A tyrosine stands out on one helix of the target, pseudouridine synthase, its aromatic ring neighbouring a row of aspartates and a patch rich in glycine, lysine and arginine. An 88-residue minibinder is modelled against this site. All structures and outcomes here are computed, and none is measured in an experiment.

Target sequence: MEEKSDEEWILDLQDIADYQFGKGAGEGLFTGDIRIERSRTGRARQIHSEDEYIATHTKGGRLSLGIEGGKRLRKSLEFPAYRVRVGEESEIYVREGKNAFAKFVIDVDPNIRPKDEVMVVGENDCLLAVGRAKMSADAMLDFNRGVAVKVREGQLE

Starting binder: FDDELYGEQFDRFAQESEGWANLKERMEAELARLRAQGASEEALRQVRRRFLKIFITLHLGELARENDLDEDDLDDFDIEAYFRRRRQ

The two are predicted to dock like this:
């Protein structure tokens, strides 16, 4: 039988998270009572913990985050890892699920590349949203136009 | 499934990337734990193969990102041939 158990998937997902976000990420994301929803082929697709949606395991192997996943990841990783920090002017819009625009980015993890999963944060590293970077860290700081992060889920959604 | 080929490639990438090095470190820790428990060579091989499958999946995803392909294009990519061409 080649079908992977939930327990085996949880271990793999923790290892994937550590690959994607760094050591500690897997333990931080996938702690507590984990429930896995599978694709038609049996692959772990959506991960919940404590009845909260945490992340999706994409076909490319990497994770995309829900807002609760972002809250856990923020606690597991020291600032500025995977953060895009925006100024006070845009915080409410990002919390509501609007995209984060480059002109409002004031600090960023310098290692961010396009298509990375990132946390959009505000003052004092408070989590505003999770989403996917649309440009490199350098571009976010250098440009005054364009979407820096396509927000998937804001904190107030 | 070419354990030797994929193992060689995983080892090379782990020497050049912190992310892959972390994954390899996790694999080695699990193998060490199982050896201490007296696990069979077949059980150890299956654990190694599991990590290699994670490596292959994530590397395919990375290749797609680097070449601006969507994830559905990965179904037709011959990763074994790709790694064989890069052997050296």
């Amino acid at each position: 039988m080649e079908e992977k158990s939930d327990e085996e998937w949880i271990l793999d997902l923790q290892d994937i998270a550590d690959y994607q976000f760094g050591k500690g990420a897997g333990e931080g994301l996938f702690t507590g009572d984990i429930r896995i929803e599978r694709s038609r082929t049996g692959r772990a697709r959506q991960i919940h913990s404590e009845d909260e949606y945490i992340a999706t395991h994409t076909k490319g192997g990497r994770l995309s985050l829900g807002i609760e996943g972002g809250k856990r990841l923020r606690k597991s990783l020291e600032f500025p890892a995977y953060r895009v920090r925006v100024g006070e002017e845009s915080e409410i819009y990002v919390r509501e699920g609007k995209n984060a625009f480059a002109k409002f980015v004031i600090d960023v993890d310098p290692n961010i590349r396009p298509k990375d999963e990132v946390m959009v944060v505000g003052e004092n590293d408070c989590l505003l949203a999770v989403g996917r970077a649309k440009m490199s860290a350098d571009a976010m700081l250098d440009f005054n136009r364009g979407v820096a992060v396509k927000v998937r889920e804001g904190q107030l959604e | 499934f070419d354990d030797e080929l994929y193992g060689e490639q995983f080892d090379r990438f782990a020497q050049e990337s912190e992310g892959w090095a972390n994954l390899k470190e996790r694999m080695e820790a699990e193998l060490a734990r199982l050896r201490a428990q007296g696990a069979s060579e077949e059980a150890l091989r299956q654990v190694r193969r599991r990590f290699l499958k994670i490596f292959i999946t994530l590397h395919l995803g990375e290749l797609a990102r680097e070449n601006d392909l969507d994830e559905d294009d990965l179904d037709d990519f011959d990763i074994e041939a790709y790694f064989r061409r890069r052997r050296q």

In the starting model, the binder's second helix places Trp20 against that tyrosine, target Tyr19, and Leu23 and Arg26 against target Asp15. Its third helix brings Leu58 alongside the same ring, and the acidic loop that follows reaches target Lys59 and Lys115. Each round mutates the baseline, the best design so far, and is compared with it.

Round 1. What does L23I do in the binder's second helix?

Result: The variant scores below the baseline and is set aside. Leu23 rests against target Asp15, whereas the isoleucine variant has no reliably predicted pose. Isoleucine branches closer to the backbone, which may suit this helical position less well.

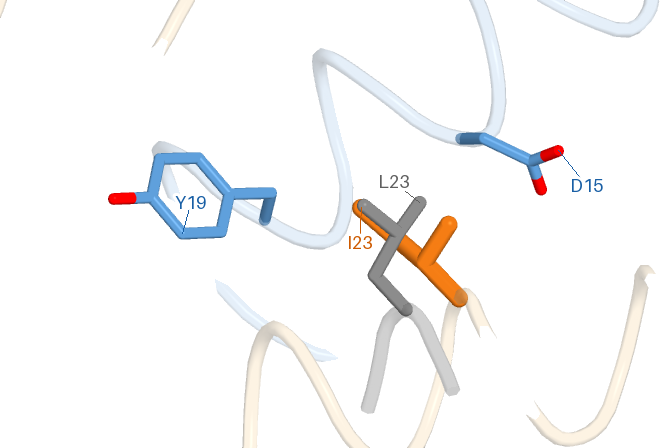
L23I near target Asp15 and Tyr19, with the old side chain in gray, the new one in orange and target residues in blue. Dashes in these pictures mark polar contacts in a single prediction; the discussion ignores those that don't recur across predictions.

Round 2. How does W20F fare in the same helix?

Result: It outperforms the baseline in silico and is carried forward. Phenylalanine lies against target Tyr19 just as tryptophan does, while binder Arg65 loses a hydrogen bond to the backbone of target Pro114. The smaller ring may fit more comfortably, but the contacts alone do not explain the gain.

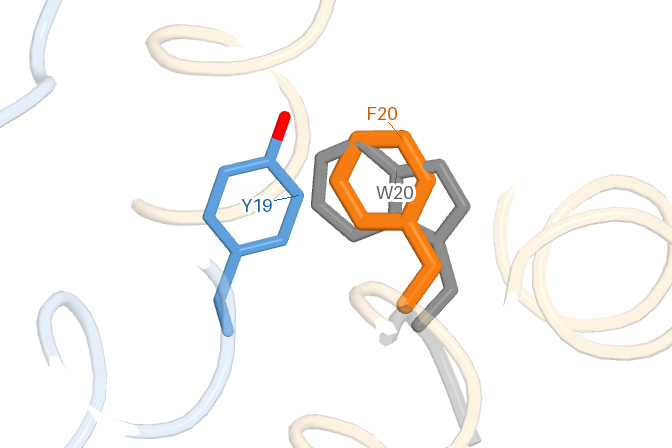
W20F beside target Tyr19.

Round 3. What happens with L58Q in the third helix?

Result: This variant is expected to be a much weaker binder and is dropped. Leu58 nestles among target Ile16, Tyr19, Gly61 and Arg62; with glutamine, the model cannot place the binder with confidence. A polar amide is probably a poor substitute for leucine against these largely nonpolar surfaces.

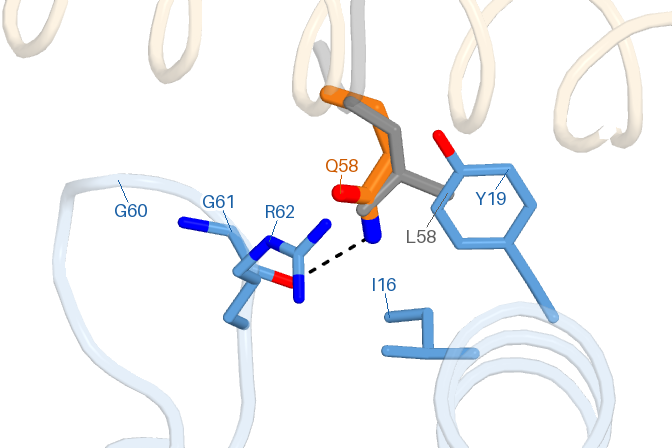
L58Q among target Ile16, Tyr19, Gly60, Gly61 and Arg62.

Round 4. And T57K, one position earlier?

Result: Lysine is superior by the score, and the variant becomes the baseline. Thr57 only grazes target Gly60 and Gly61. The longer Lys57 lies along both and hydrogen-bonds to the backbone of target Lys59, plausibly because glycines leave the main chain accessible. Elsewhere, binder Arg26 gains contact with target Gln14 and a salt bridge with target Asp18.

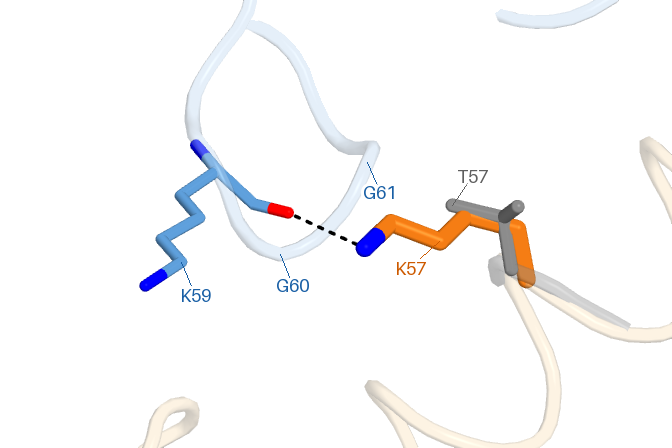
T57K beside target Lys59, Gly60 and Gly61.

Round 5. How does R65K compare, late in the third helix?

Result: It underperforms in silico, so arginine stays. Arg65 touches target Arg62 and Lys115, despite sharing their charge. Lysine keeps the Lys115 contact and forms a salt bridge with target Asp116, but stops packing against Arg62 while remaining near its charge. Arginine's broad, flat tip may matter here, and a new salt bridge is evidently no guarantee of improvement.

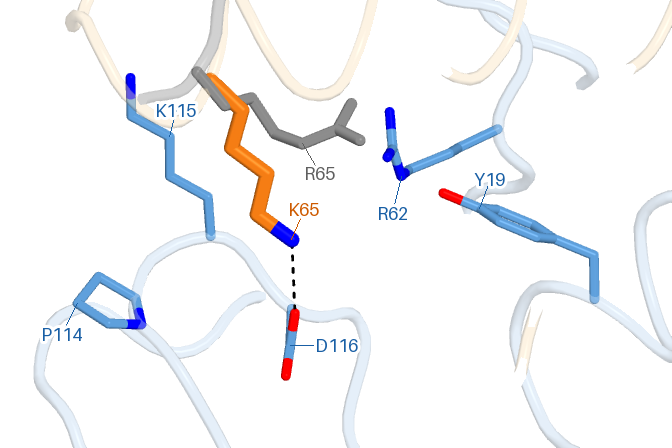
R65K with target Tyr19, Arg62, Pro114, Lys115 and Asp116.

Round 6. What comes of E62K + D75E, in the third helix and the loop after it?

Result: The pair scores far below the baseline and is discarded. In the baseline, binder Glu62 hydrogen-bonds to target Tyr19, and binder Asp75 only brushes target Lys59. The variant yields no dependable pose. Reversing a charge near the target's arginines is the likelier culprit, but neither mutation is tested alone.

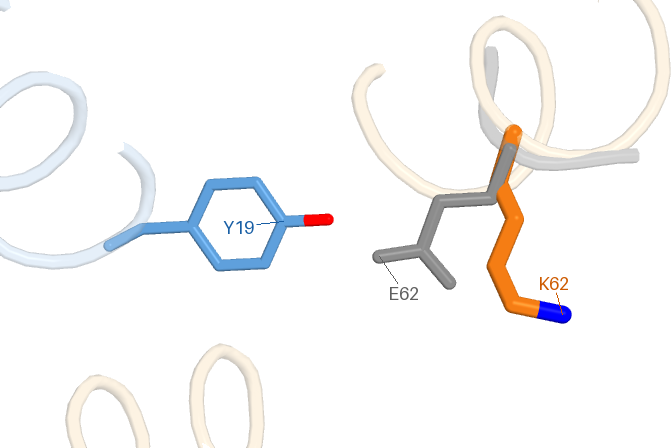
E62K beside target Tyr19.

Round 7. What is the effect of N22E in the second helix?

Result: The design is far inferior by the score, and Asn22 is retained. Its amide donates a hydrogen bond to the backbone of target Asp18, and it also touches target Lys23. With glutamate, the placement of the binder becomes uncertain. A carboxylate cannot donate that bond and may be repelled by Asp18, which could outweigh any attraction to the lysine.

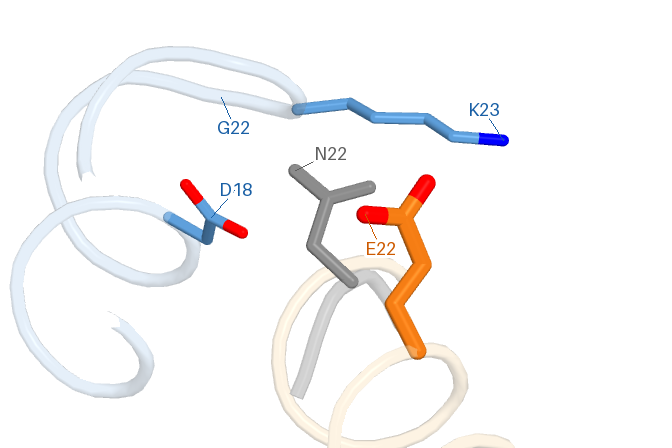
N22E near target Asp18, Gly22 and Lys23.

Round 8. How does the third helix respond to I54M + R65G?

Result: A much weaker binder is expected, and the baseline stands. Binder Ile54 sits against target Asp12, and binder Arg65 against target Arg62 and Lys115; the variant has no trustworthy pose. Glycine removes a side chain and tends to loosen helices, while methionine changes the shape presented to Asp12. Either could contribute.

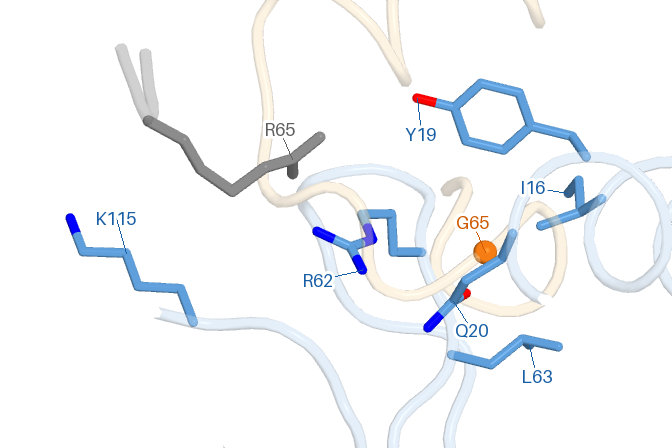
R65G, with the variant laid onto the earlier design's pose, near target Tyr19, Arg62 and Lys115.

Round 9. What about G19A + E62K, in the second and third helices?

Result: This combination underperforms heavily in silico and is not kept. Binder Gly19 just skims target Tyr19, to which binder Glu62 hydrogen-bonds, and the variant again cannot be placed reliably. Both variants containing E62K fare badly, which casts suspicion on the lysine, though alanine might also crowd the ring.

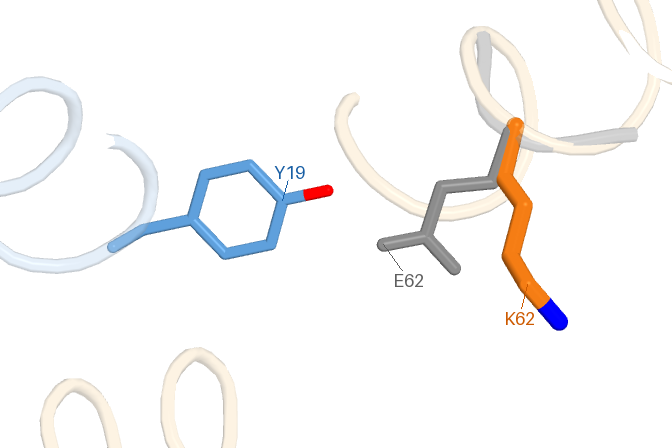
E62K beside target Tyr19, with the variant laid onto the earlier design's pose.

Round 10. Where does F51H + D70S, in the third helix and the loop, leave the design?

Result: It scores above the baseline and replaces it. Phe51 merely leans on target Asp15, whereas His51 hydrogen-bonds to it, a sensible match for a carboxylate. Binder position 70 has no lasting target contact with either residue. Binder Asn22 also gains packing on target Asp18, Arg26 a hydrogen bond to target Gln14, and Glu71 packing on target Lys59. Histidine offers the more visible explanation, but the credit belongs to the pair.

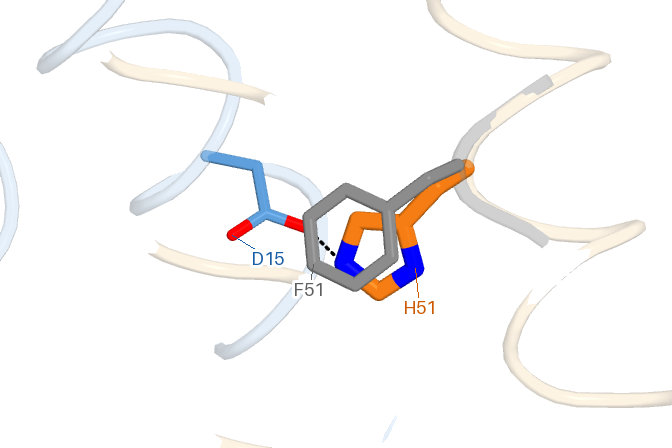
F51H beside target Asp15.

Round 11. What does F77I do further along the binder's loop?

Result: The variant is expected to be a weaker binder, so Phe77 remains. Neither side chain holds a steady contact with the target, yet binder Glu71 loses its packing and backbone hydrogen bond at target Gly60. The phenylalanine may help support the loop's shape from within the binder.

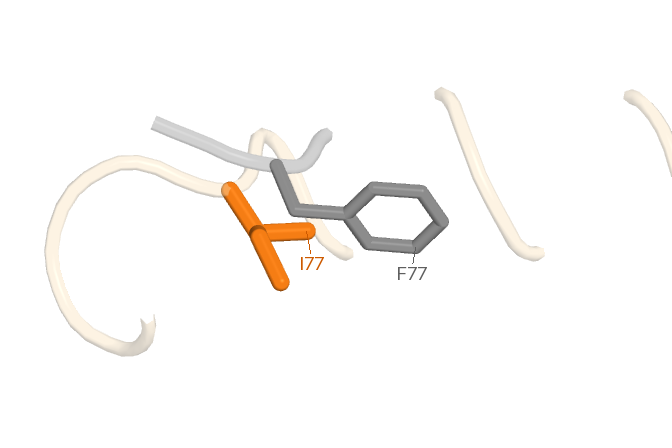
F77I, with no target residue close enough to be drawn.

Round 12. How do the neighbouring mutations K57A + L58I fare?

Result: Together they score far below the baseline and are rejected. Ala57 gives up the lysine's contacts with target Lys59, Gly60 and Gly61. Ile58 touches target Ile16 and Tyr19, where leucine in this baseline touches Tyr19 and Gly61. Binder Glu71 also leaves target Gly60, and binder Asp72 loses its salt bridge with target Lys59. New contacts, from binder Arg50 to target Leu11 and binder Glu62 to target Tyr19 and Arg62, do not compensate. Losing hold of the glycine-containing turn probably matters, though the two mutations cannot be separated.

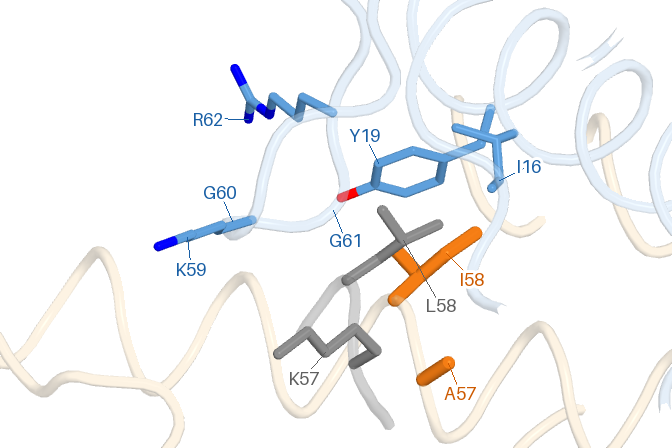
K57A + L58I with target Ile16, Tyr19, Lys59, Gly60, Gly61 and Arg62.

Round 13. What follows from L52Y in the third helix?

Result: It scores about level with the baseline, which is kept. Neither residue engages the target consistently. Binder Glu62 gains a salt bridge with target Arg113, while binder Arg65 hydrogen-bonds to the backbone of target Pro114 but approaches the like charge of Arg113. These shifts bring no net benefit.

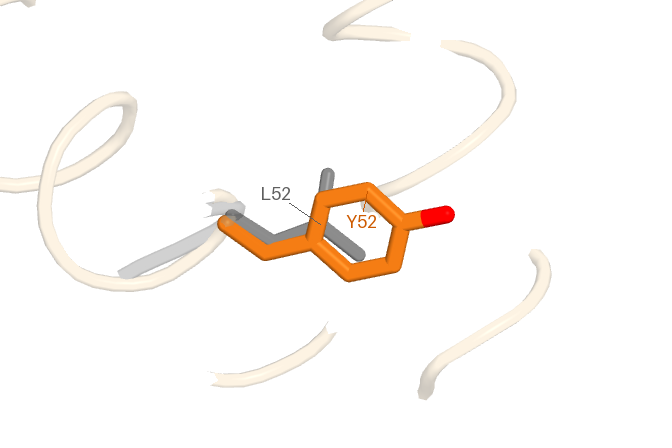
L52Y, with no target residue close enough to be drawn.

Round 14. And E30A + H59F, in the second and third helices?

Result: The pair outperforms the baseline in silico and is adopted. Glu30 has only a glancing contact with target Leu11, and neither Ala30 nor either residue at binder position 59 touches the target steadily. Binder Glu62 trades its hydrogen bond to target Tyr19 for a salt bridge with target Arg113, and binder Arg65 shifts as in round 13. Since similar changes bring no gain there, the contacts leave this result unexplained. Better packing or helix stability within the binder is one possibility.

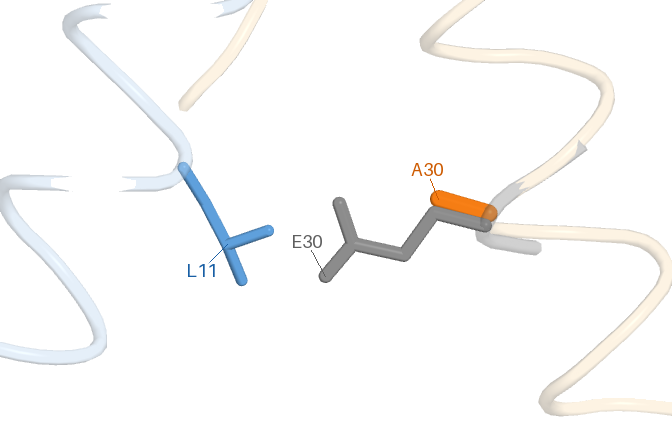
E30A near target Leu11.

Round 15. What happens with G19E + L58V, both near target Tyr19?

Result: The variant is far inferior by the score and is abandoned. Binder Gly19 lies at the edge of contact with the ring, and binder Leu58 fits against target Ile16, Tyr19 and Gly61; after mutation, no convincing pose emerges. Valine may be too short and glutamate too intrusive. Every replacement of Leu58 fares badly, although only glutamine is tested alone.

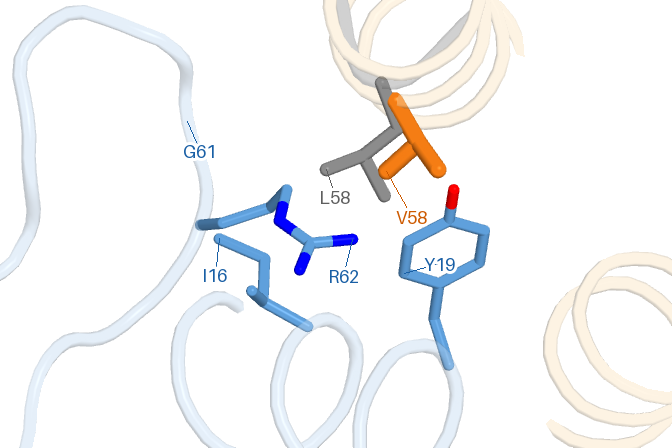
L58V, with the variant laid onto the earlier design's pose, among target Ile16, Tyr19, Gly61 and Arg62.

Round 16. How does E71S in the loop compare?

Result: It scores roughly the same as the baseline and is not carried forward. Glu71 lies against target Gly60 and hydrogen-bonds to its backbone, whereas serine only grazes target Lys59 and Gly60. Binder Ile54 gains contact with target Asp15. The Glu71 contacts thus appear dispensable, which suggests that their loss alone does not explain round 11.

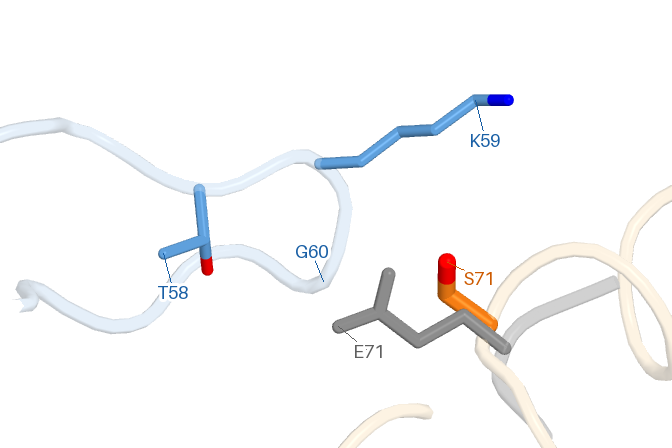
E71S near target Thr58, Lys59 and Gly60.

The best design overall comes from round 14 and carries W20F + E30A + F51H + T57K + H59F + D70S. It scores far above the starting design, and its interface is predicted with confidence.

Final binder: FDDELYGEQFDRFAQESEGFANLKERMEAALARLRAQGASEEALRQVRRRHLKIFIKLFLGELARENDLSEDDLDDFDIEAYFRRRRQ

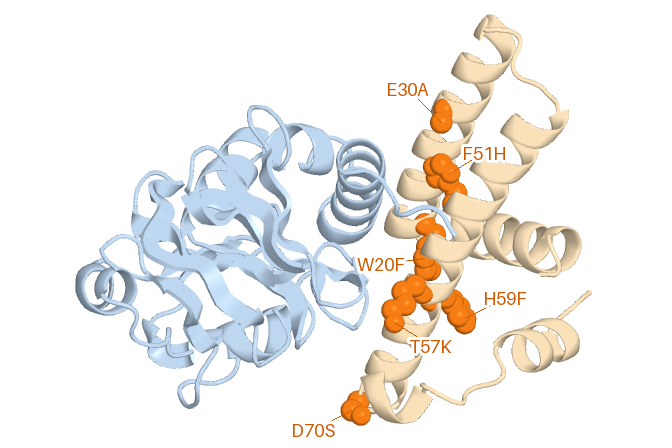
The whole final complex, with the target in pale blue, the binder in pale orange and side chains that differ from the start as orange spheres.

What does this target want from a binder? Around target Tyr19 and Ile16, the predictions favor nonpolar side chains of the right shape: phenylalanine at binder position 20 and leucine at 58. Along the target's acidic helix, they favor packing from binder Leu23 and Ile54, surrounded by hydrogen-bond donors and positive charges. Binder Asn22 meets the backbone of target Asp18, Arg26 reaches target Gln14, Asp15 and Asp18, Arg50 pairs with target Asp12, and His51 bonds to target Asp15.

At the target's turn from Lys59 to Gly61, the predictions favor lysine at binder position 57, long enough to reach the backbone. The target's basic residues are met by acids, with binder Glu25 pairing with Lys23, Glu62 with Arg113, Asp68 with Lys115 and Asp72 with Lys59, although none of these pairings is tested in isolation. Arginine is preferred to lysine at binder position 65, while position 71 tolerates serine.

The predictions argue against glutamine at binder position 58, isoleucine at 23 and glutamate at 22. Less certainly, since these come only in pairs, they disfavor lysine at 62, isoleucine or valine at 58, and anything larger than glycine at 19. They also favor keeping binder Phe77, which shows that a residue can matter without steadily touching the target.